Substitutions in a helical minibinder against a Bifidobacterium HicB family protein

The surface covered by the binder is made of several strands, a neighbouring helix and nearby loops, with both charged and nonpolar side chains. It belongs to the target, a protein of a HicB family toxin-antitoxin system from Bifidobacterium. The binder is 64 residues long and meets this surface with two helices.

Target sequence: MIYQVDIEPDGKYWNISVPQINRVTQARTLGEVESMAKDLISIMTEERDPQIEVQMHLPSLVEEALRLKVEAKEAERRARKSMAGAVHLLHDEGVPYREIGQILGISHQRAQQLASA

Starting binder sequence: MSKLEKDIEKFKSLVQNFIFKVLRVSRDFEEGKMSEEELEKALDDIDFMFNGIVDIYKKIEKQQ

Here is the predicted structure of the unmutated complex.
């Protein structure tokens, strides 16, 4: 049997809930969650090495911040690809790298780097 | 469920966990199933659990 272990921050502790045994416990650090959860299950069920699946529940503001950070990283990656395409196009039109840099708001060294991609 | 009701339920769970842990450690020790290192860890865990009970009690007390 695999036990569901739901965790969330609660002051200086991590709250640990194990619904299948209708019990809660806590850990001082995220690193201690697994051992504390297994200990609780073992105490209540006498299983020696219970299997667990941990699910973290963060406040929605924190989850939003993390999601936006991931989205920003992807947007930056896409912009670099699009910028490389723009440099190629302008360079094929005969625009010198210094002027490509002025148009795109990048250094001429960066324009040269993107053109070789 | 109110914040107070959640804290009271957590308090009850922590107290029960503590009692069962003490009983399990006592049983395992008497049966010779504990190394010295395991006993030291278990006693540290018990101390941590007790401090957690005190903390949740103080939290409940502040809520009247």
């Amino acid at each position: 049997m695999i036990y569901q272990v739901d965790i969330e921050p609660d002051g200086k502790y991590w709250n640990i809930s194990v619904p299948q045994i209708n019990r809660v416990t806590q850990a001082r650090t995220l690193g201690e969650v697994e051992s504390m959860a297994k200990d609780l299950i073992s105490i209540m069920t006498e299983e020696r090495d219970p299997q667990i699946e941990v699910q973290m529940h963060l406040p929605s503001l924190v989850e939003e911040a993390l999601r936006l950070k991931v989205e920003a990283k992807e947007a930056e990656r896409r912009a670099r690809k699009s910028m490389a395409g723009a440099v190629h196009l302008l360079h094929d039109e005969g625009v010198p790298y210094r002027e490509i840099g002025q148009i795109l708001g990048i250094s001429h060294q960066r324009a040269q780097q993107l053109a070789s991609a | 469920m109110s914040k107070l009701e959640k804290d009271i339920e957590k308090f009850k769970s922590l107290v029960q966990n503590f009692i069962f842990k003490v009983l399990r450690v006592s049983r395992d020790f008497e049966e010779g199933k504990m190394s010295e290192e395991e006993l030291e860890k278990a006693l540290d865990d018990i101390d941590f659990m007790f401090n957690g009970i005190v903390d949740i009690y103080k939290k409940i007390e502040k809520q009247q």

Nothing here is measured in the laboratory: all structures and outcomes are computed predictions. Each step makes one or more substitutions in the current lead, the best binder so far, which at first is the starting design. Target residues are always marked as such, and all others belong to the binder.

1. What does Q16M, in the first helix, do to the starting design? It is predicted to be neutral. Q16 hydrogen-bonds to target R23, whereas methionine gives up that bond and only grazes target M44. Elsewhere, K21 gains contact with target D39 and R24 a hydrogen bond to target S42, so the lost bond may be minor or compensated. The starting design remains the current lead.

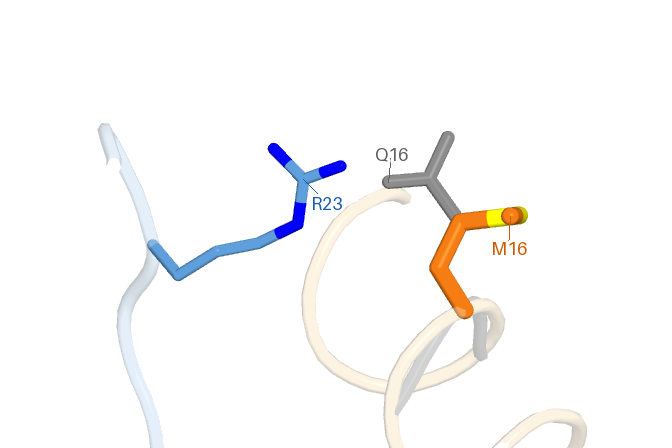
Q16M beside target R23, with the old side chain in gray, the new one in orange and the target residue in blue. In every panel, a dashed line is a polar contact in that particular model; the text follows the consensus of the predictions, so the two can differ.

2. How does Q16A + R24Q + F48M fare? Computed binding goes down sharply, and the variant has no reliable placement on the target. In the current lead, Q16 bonds to target R23, R24 engages target S42, I43 and E46, and F48, on the second helix, lies against target Y13, Q26, A27, R28 and M36. Losing the arginine or the broad aromatic ring could be costly, but their effects cannot be separated.

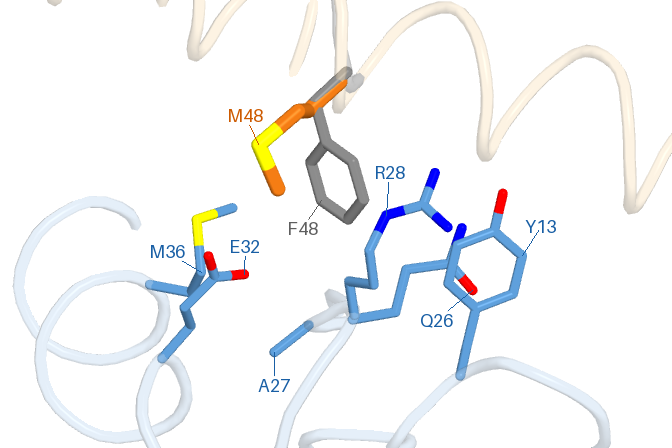
F48M, with the variant laid onto the earlier design's pose, among target Y13, Q26, A27, R28, E32 and M36.

3. What follows from S13N + N51E, one substitution in each helix? The result is a better predicted binder and becomes the current lead. S13 hydrogen-bonds to the backbone of target V24; the longer N13 keeps that bond, reaches the backbone of target N22 and adds a backbone hydrogen bond with target R23. N51 hardly meets target Y13, whereas E51 forms a salt bridge with target K12. An amide suits exposed strand backbone and an acid suits lysine, so either or both may contribute.

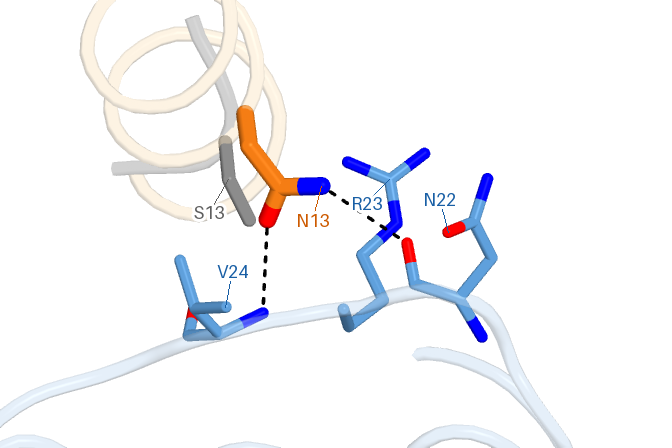
S13N alongside target N22, R23 and V24.

4. Does D45E, which lengthens an acid in the second helix, matter? It is predicted to be deleterious. Both acids sit near the like charge of target D39. In the variant, D7 also comes near target D10, and N13 loses its bond to the backbone of target N22. A small shift of the binder may be responsible, since the contacts at position 45 do not explain the difference.

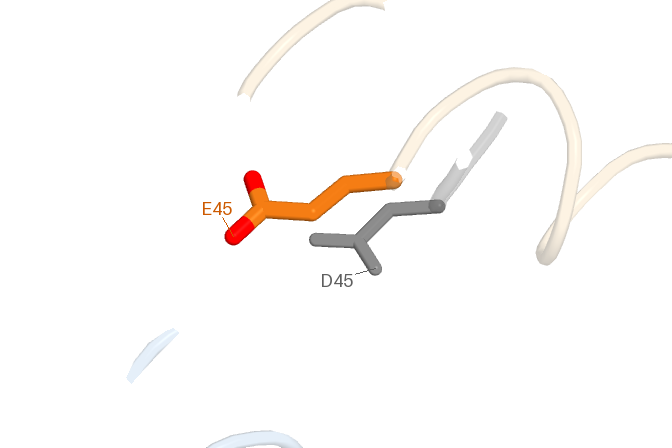
D45E, with no target residue close enough to be drawn.

5. What is the effect of E51P? Computed binding goes down. The salt bridge to target K12 disappears, and proline makes only glancing contact with target Y13. This fits a useful role for the glutamate, although proline also lacks the backbone hydrogen that a helix needs and may distort the second helix.

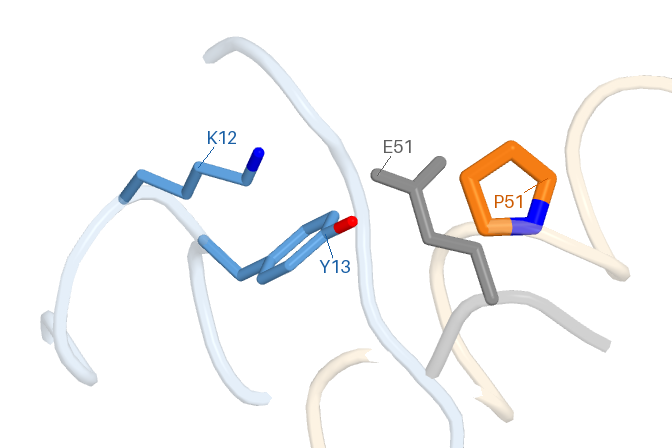
E51P near target K12 and Y13.

6. What happens with the adjacent pair E51W + G52K? The variant is a far poorer predicted binder, with no trustworthy bound arrangement. It removes the acid paired with target K12 and puts a long, positive side chain where glycine sits just within reach of target Y13 and Q26. Crowding and charge repulsion are plausible causes, but neither can be confirmed.

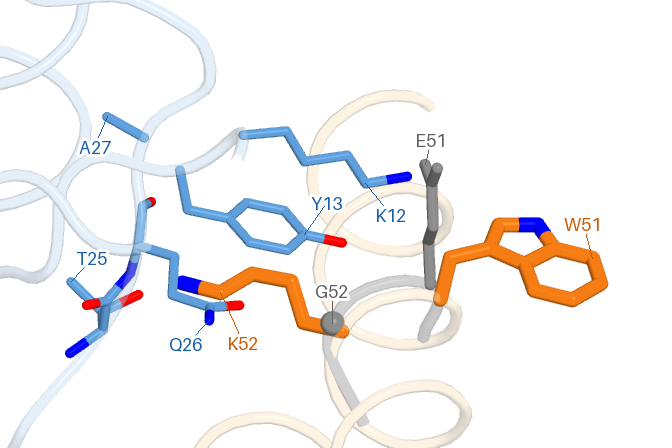
E51W + G52K, overlaid on the earlier design's pose, with target K12, Y13, T25, Q26 and A27.

7. How does K21D + E51I compare with the current lead? It is predicted to be strongly deleterious. K21, in the first helix, pairs with target D39 and rests against target I43; aspartate instead faces that acid with another negative charge. I51 cannot pair with target K12 and only brushes target Y13. Both helices lose a charge match, which probably underlies the drop.

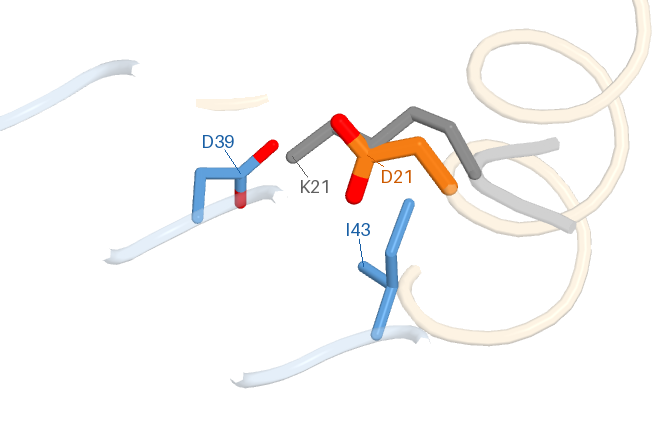
K21D next to target D39 and I43.

8. Where does N13E + G52Y + D55F leave the design? Computed binding falls steeply. E13 forms a salt bridge with target R23 but gives up the backbone bonds of N13. Y52 lies against target Y13 and Q26 and hydrogen-bonds to target D10. F55 touches target D10 and Y13, without the salt bridge to target K12 or the hydrogen bond to target Y13 that D55 makes. The new contacts apparently do not repay the polar ones lost.

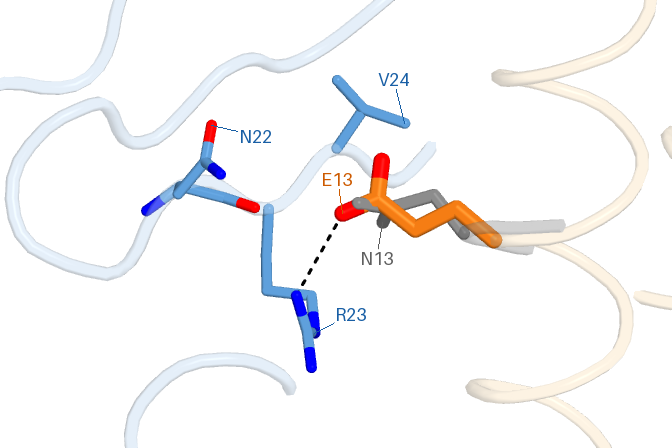
N13E beside target N22, R23 and V24.

9. What comes of K10L + N13S, both in the first helix? This is a much poorer predicted binder. K10 has a salt bridge with target D10 and a hydrogen bond to target N15, which leucine trades for packing against target V24 and Q26. Serine keeps the backbone bond to target V24 but not those with target N22 and R23. The strands seem to favor polar partners here, though the two losses are confounded.

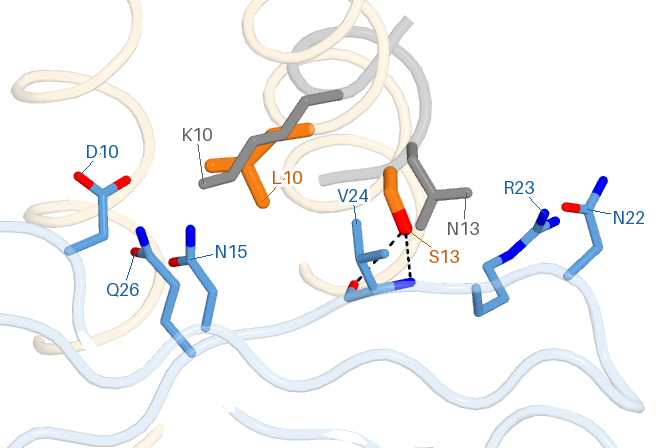
K10L + N13S with target D10, N15, N22, R23, V24 and Q26.

10. How does the design respond to N17V + F20M + K21R? Its computed binding goes down. N17 hydrogen-bonds to target R23 and the backbone of target V24 while touching target L40 and M44; valine merely touches target R23 and L40. M20 meets target I43 as well as the target M44 that F20 contacts. R21 stays against target I43 but misses the salt bridge to target D39. The lost polar bonds may outweigh the altered packing.

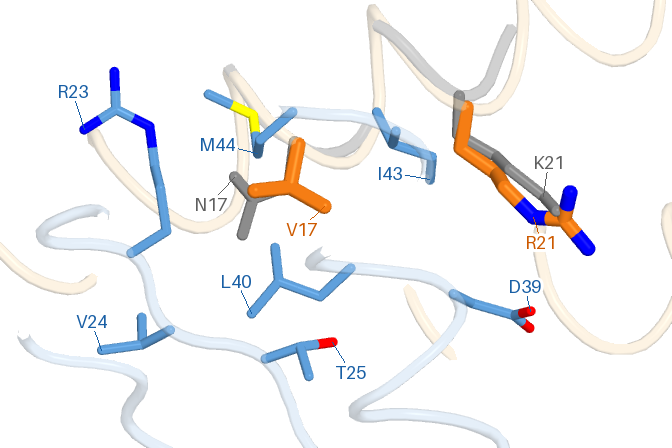
N17V + K21R among target R23, V24, T25, D39, L40, I43 and M44.

11. What is predicted for L14N + Q16E? The pair is strongly deleterious in the computation. L14 rests on target V24, whereas N14 hydrogen-bonds to target Q26. E16 turns a hydrogen bond with target R23 into a salt bridge, and N13 loses its backbone bond with that arginine. Reduced nonpolar contact may play a part, but these exchanges do not readily account for so large a drop.

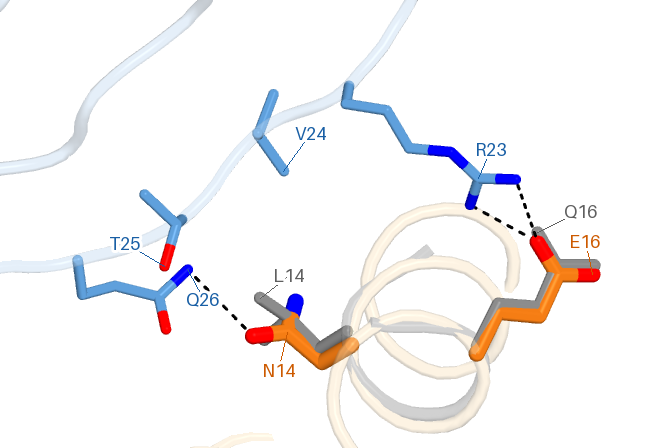
L14N + Q16E facing target R23, V24, T25 and Q26.

12. Which way, if any, does N13S + K21Y move computed binding? It goes down by a large margin. Serine again gives up the backbone bonds with target N22 and R23. Tyrosine preserves the contact that K21 makes with target I43, but has no charge to offer target D39. Packing alone may therefore be insufficient at position 21, although the serine could share the blame.

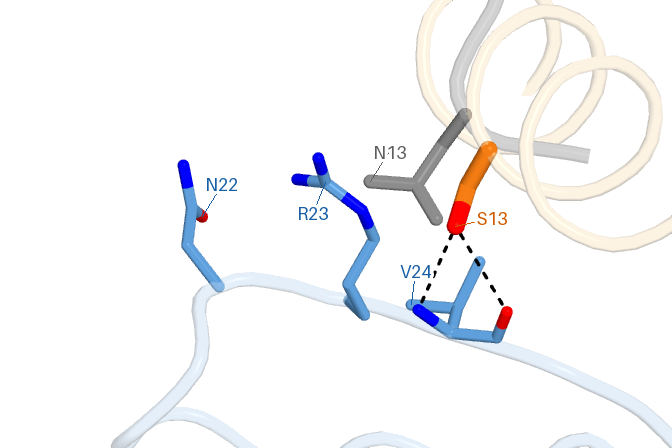
N13S next to target N22, R23 and V24.

13. What does G52V do in the second helix? It is predicted to be beneficial, and joins N13 and E51 in the current lead. Glycine scarcely reaches target Y13 and Q26, while valine packs against both. A compact nonpolar side chain probably fills spare room there, and replacing flexible glycine may also steady the helix. As the only substitution in this step, it can take the credit.

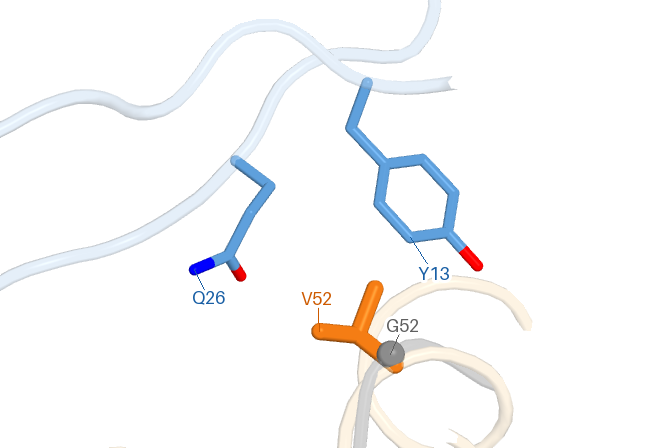
G52V beside target Y13 and Q26.

14. How does Q16E + N17F + K59R turn out? Computed binding is essentially unchanged, so the current lead stays. E16 swaps a hydrogen bond for a salt bridge with target R23. F17 loses the hydrogen bonds of asparagine but spreads over target T25, L40, I43 and M44. R59, late in the second helix, pairs with target D10, where K59 has no lasting partner. With N13 and R24 also losing hydrogen bonds, gains and losses may cancel.

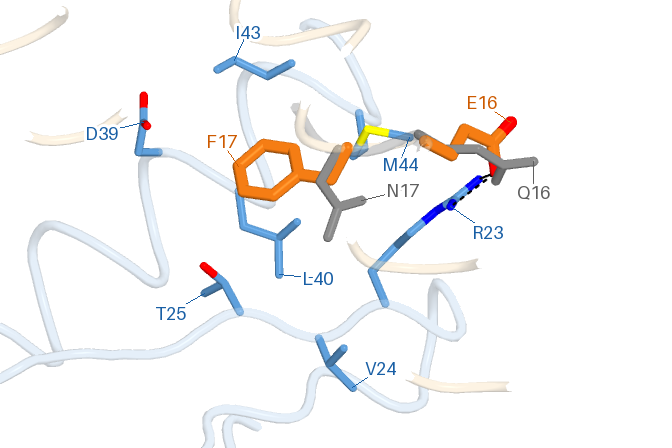
Q16E + N17F with target R23, V24, T25, D39, L40, I43 and M44.

15. What about N17M + K21R + R24H? The variant is a poorer predicted binder. M17 exchanges hydrogen bonds for contact with target R23, L40, I43 and M44, and R21 retains both partners of lysine, target D39 and I43. H24 touches target I43 but lacks the bonds that R24 makes to target S42 and E46. The polar losses at positions 17 and 24 are plausible causes, though neither is isolated.

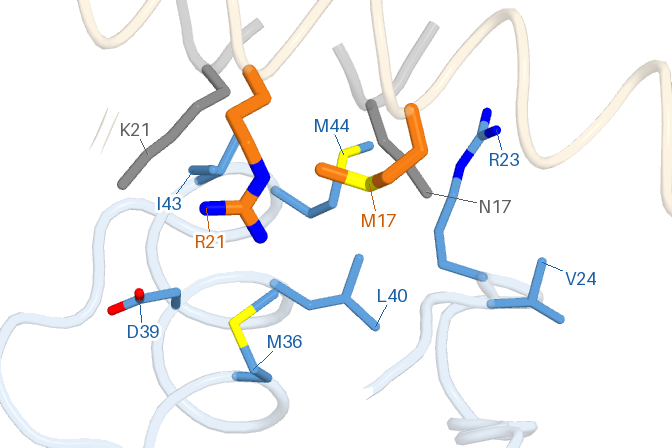
N17M + K21R amid target R23, V24, M36, D39, L40, I43 and M44.

16. What results from N13S + F20E + V52G? The combination is predicted to be severely deleterious, and no dependable complex emerges. It removes the amide that bonds to the target strand and the valine lying against target Y13 and Q26. It also puts a charge where F20 covers target I43 and M44, nonpolar residues that would be expected to accommodate it poorly.

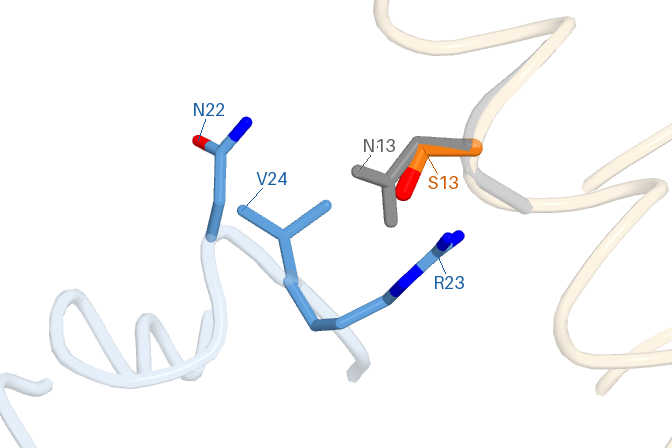
N13S, with the variant superimposed on the earlier design's pose, near target N22, R23 and V24.

17. How does N13A + R24L + F48W perform? Computed binding drops heavily, and the binder's position is too uncertain for new contacts to be read. Alanine cannot supply the side-chain hydrogen bonds of N13, nor leucine the salt bridge from R24 to target E46. Tryptophan may be too large for the site of F48 by target Y13, R28 and M36, but this step cannot establish that.

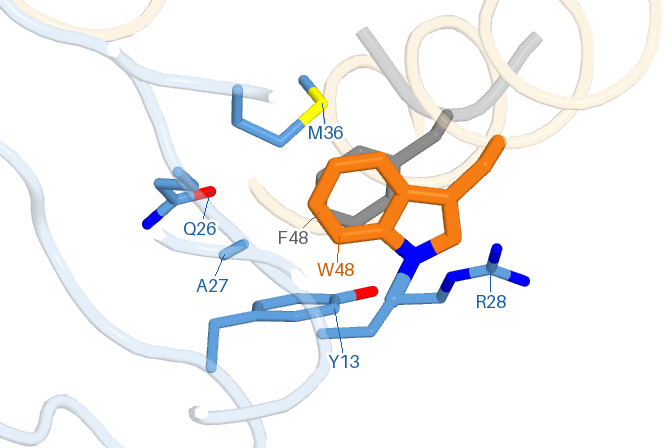
F48W, placed on the earlier design's pose, among target Y13, Q26, A27, R28 and M36.

18. What is the outcome of L14N + N17F + K59R? It gives a better predicted binder, and all three substitutions enter the current lead. N14 hydrogen-bonds to target Q26 in place of leucine's contact with target V24. F17 trades hydrogen bonds for broad packing across target T25, D39, L40, I43 and M44, and R59 pairs with target D10. The variant differs from that of step 14 only in having N14 and Q16, so one or both suit this setting. The contrast with step 11 suggests that either Q16E is costly there or the effect of L14N depends on its neighbours.

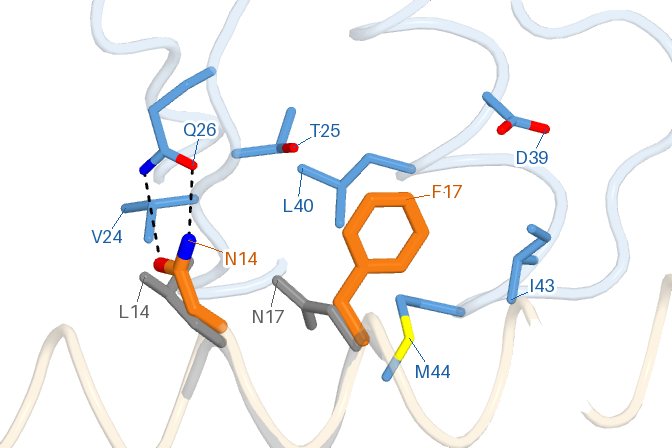
L14N + N17F against target V24, T25, Q26, D39, L40, I43 and M44.

19. What happens when F17N alone restores the original asparagine? Computed binding goes down greatly, and F17 is kept. N17 regains its hydrogen bonds to target R23 and the backbone of target V24 and still touches target L40 and M44, but it leaves target T25, D39 and I43. In this background, an aromatic ring spanning the target's strand and helix appears to be worth much more than those bonds.

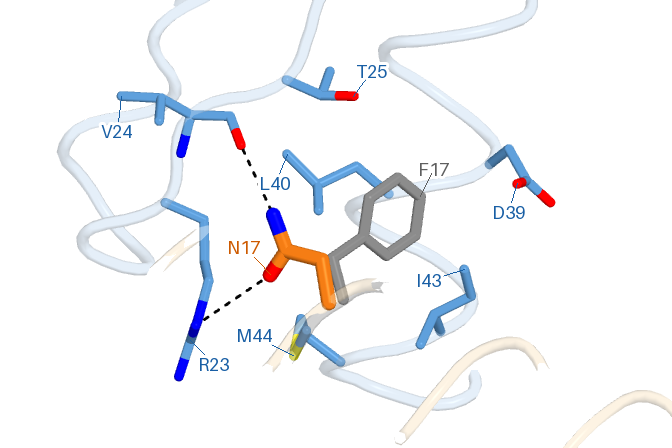
F17N among target R23, V24, T25, D39, L40, I43 and M44.

The best design overall comes from step 18. It carries S13N + L14N + N17F + N51E + G52V + K59R, has a confidently modelled interface and is a far better predicted binder than the starting design.

Final binder sequence: MSKLEKDIEKFKNNVQFFIFKVLRVSRDFEEGKMSEEELEKALDDIDFMFEVIVDIYKRIEKQQ

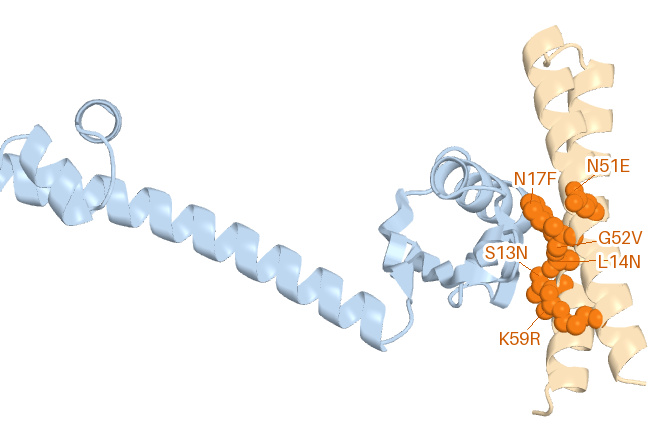
The whole final complex, with the target in pale blue, the binder in pale orange and the side chains that differ from the start as orange spheres.

The predictions favor nonpolar packing from both binder helices. On the first, phenylalanine at 17 covers target T25, L40, I43 and M44, with F20 beside it. On the second, a compact valine at 52 joins F48 against target Y13 and Q26. Single substitutions support F17 and V52, while the case for F20 and F48 rests on their contacts and on combined changes.

Around this packing, the predictions favor neutral amides along the target strand: N13 for the backbone of target N22 and V24 and, when F17 is present, N14 for target Q26. Position 16 seems less demanding, since methionine can replace glutamine. The favored design also matches charges, with K10 and R59 facing target D10, K21 facing target D39, and E51 and D55 facing target K12.

The predictions disfavor proline at 51, the longer acid at 45 and a return to asparagine at 17. Every variant that replaces N13, F20, K21, R24, F48 or E51, or puts lysine or tyrosine at 52, is also a poorer predicted binder, though nearly all carry other substitutions too. Two placements look especially worth avoiding on chemical grounds: an acid at 21, opposite target D39, and a charge at 20, over the nonpolar side chains of target I43 and M44.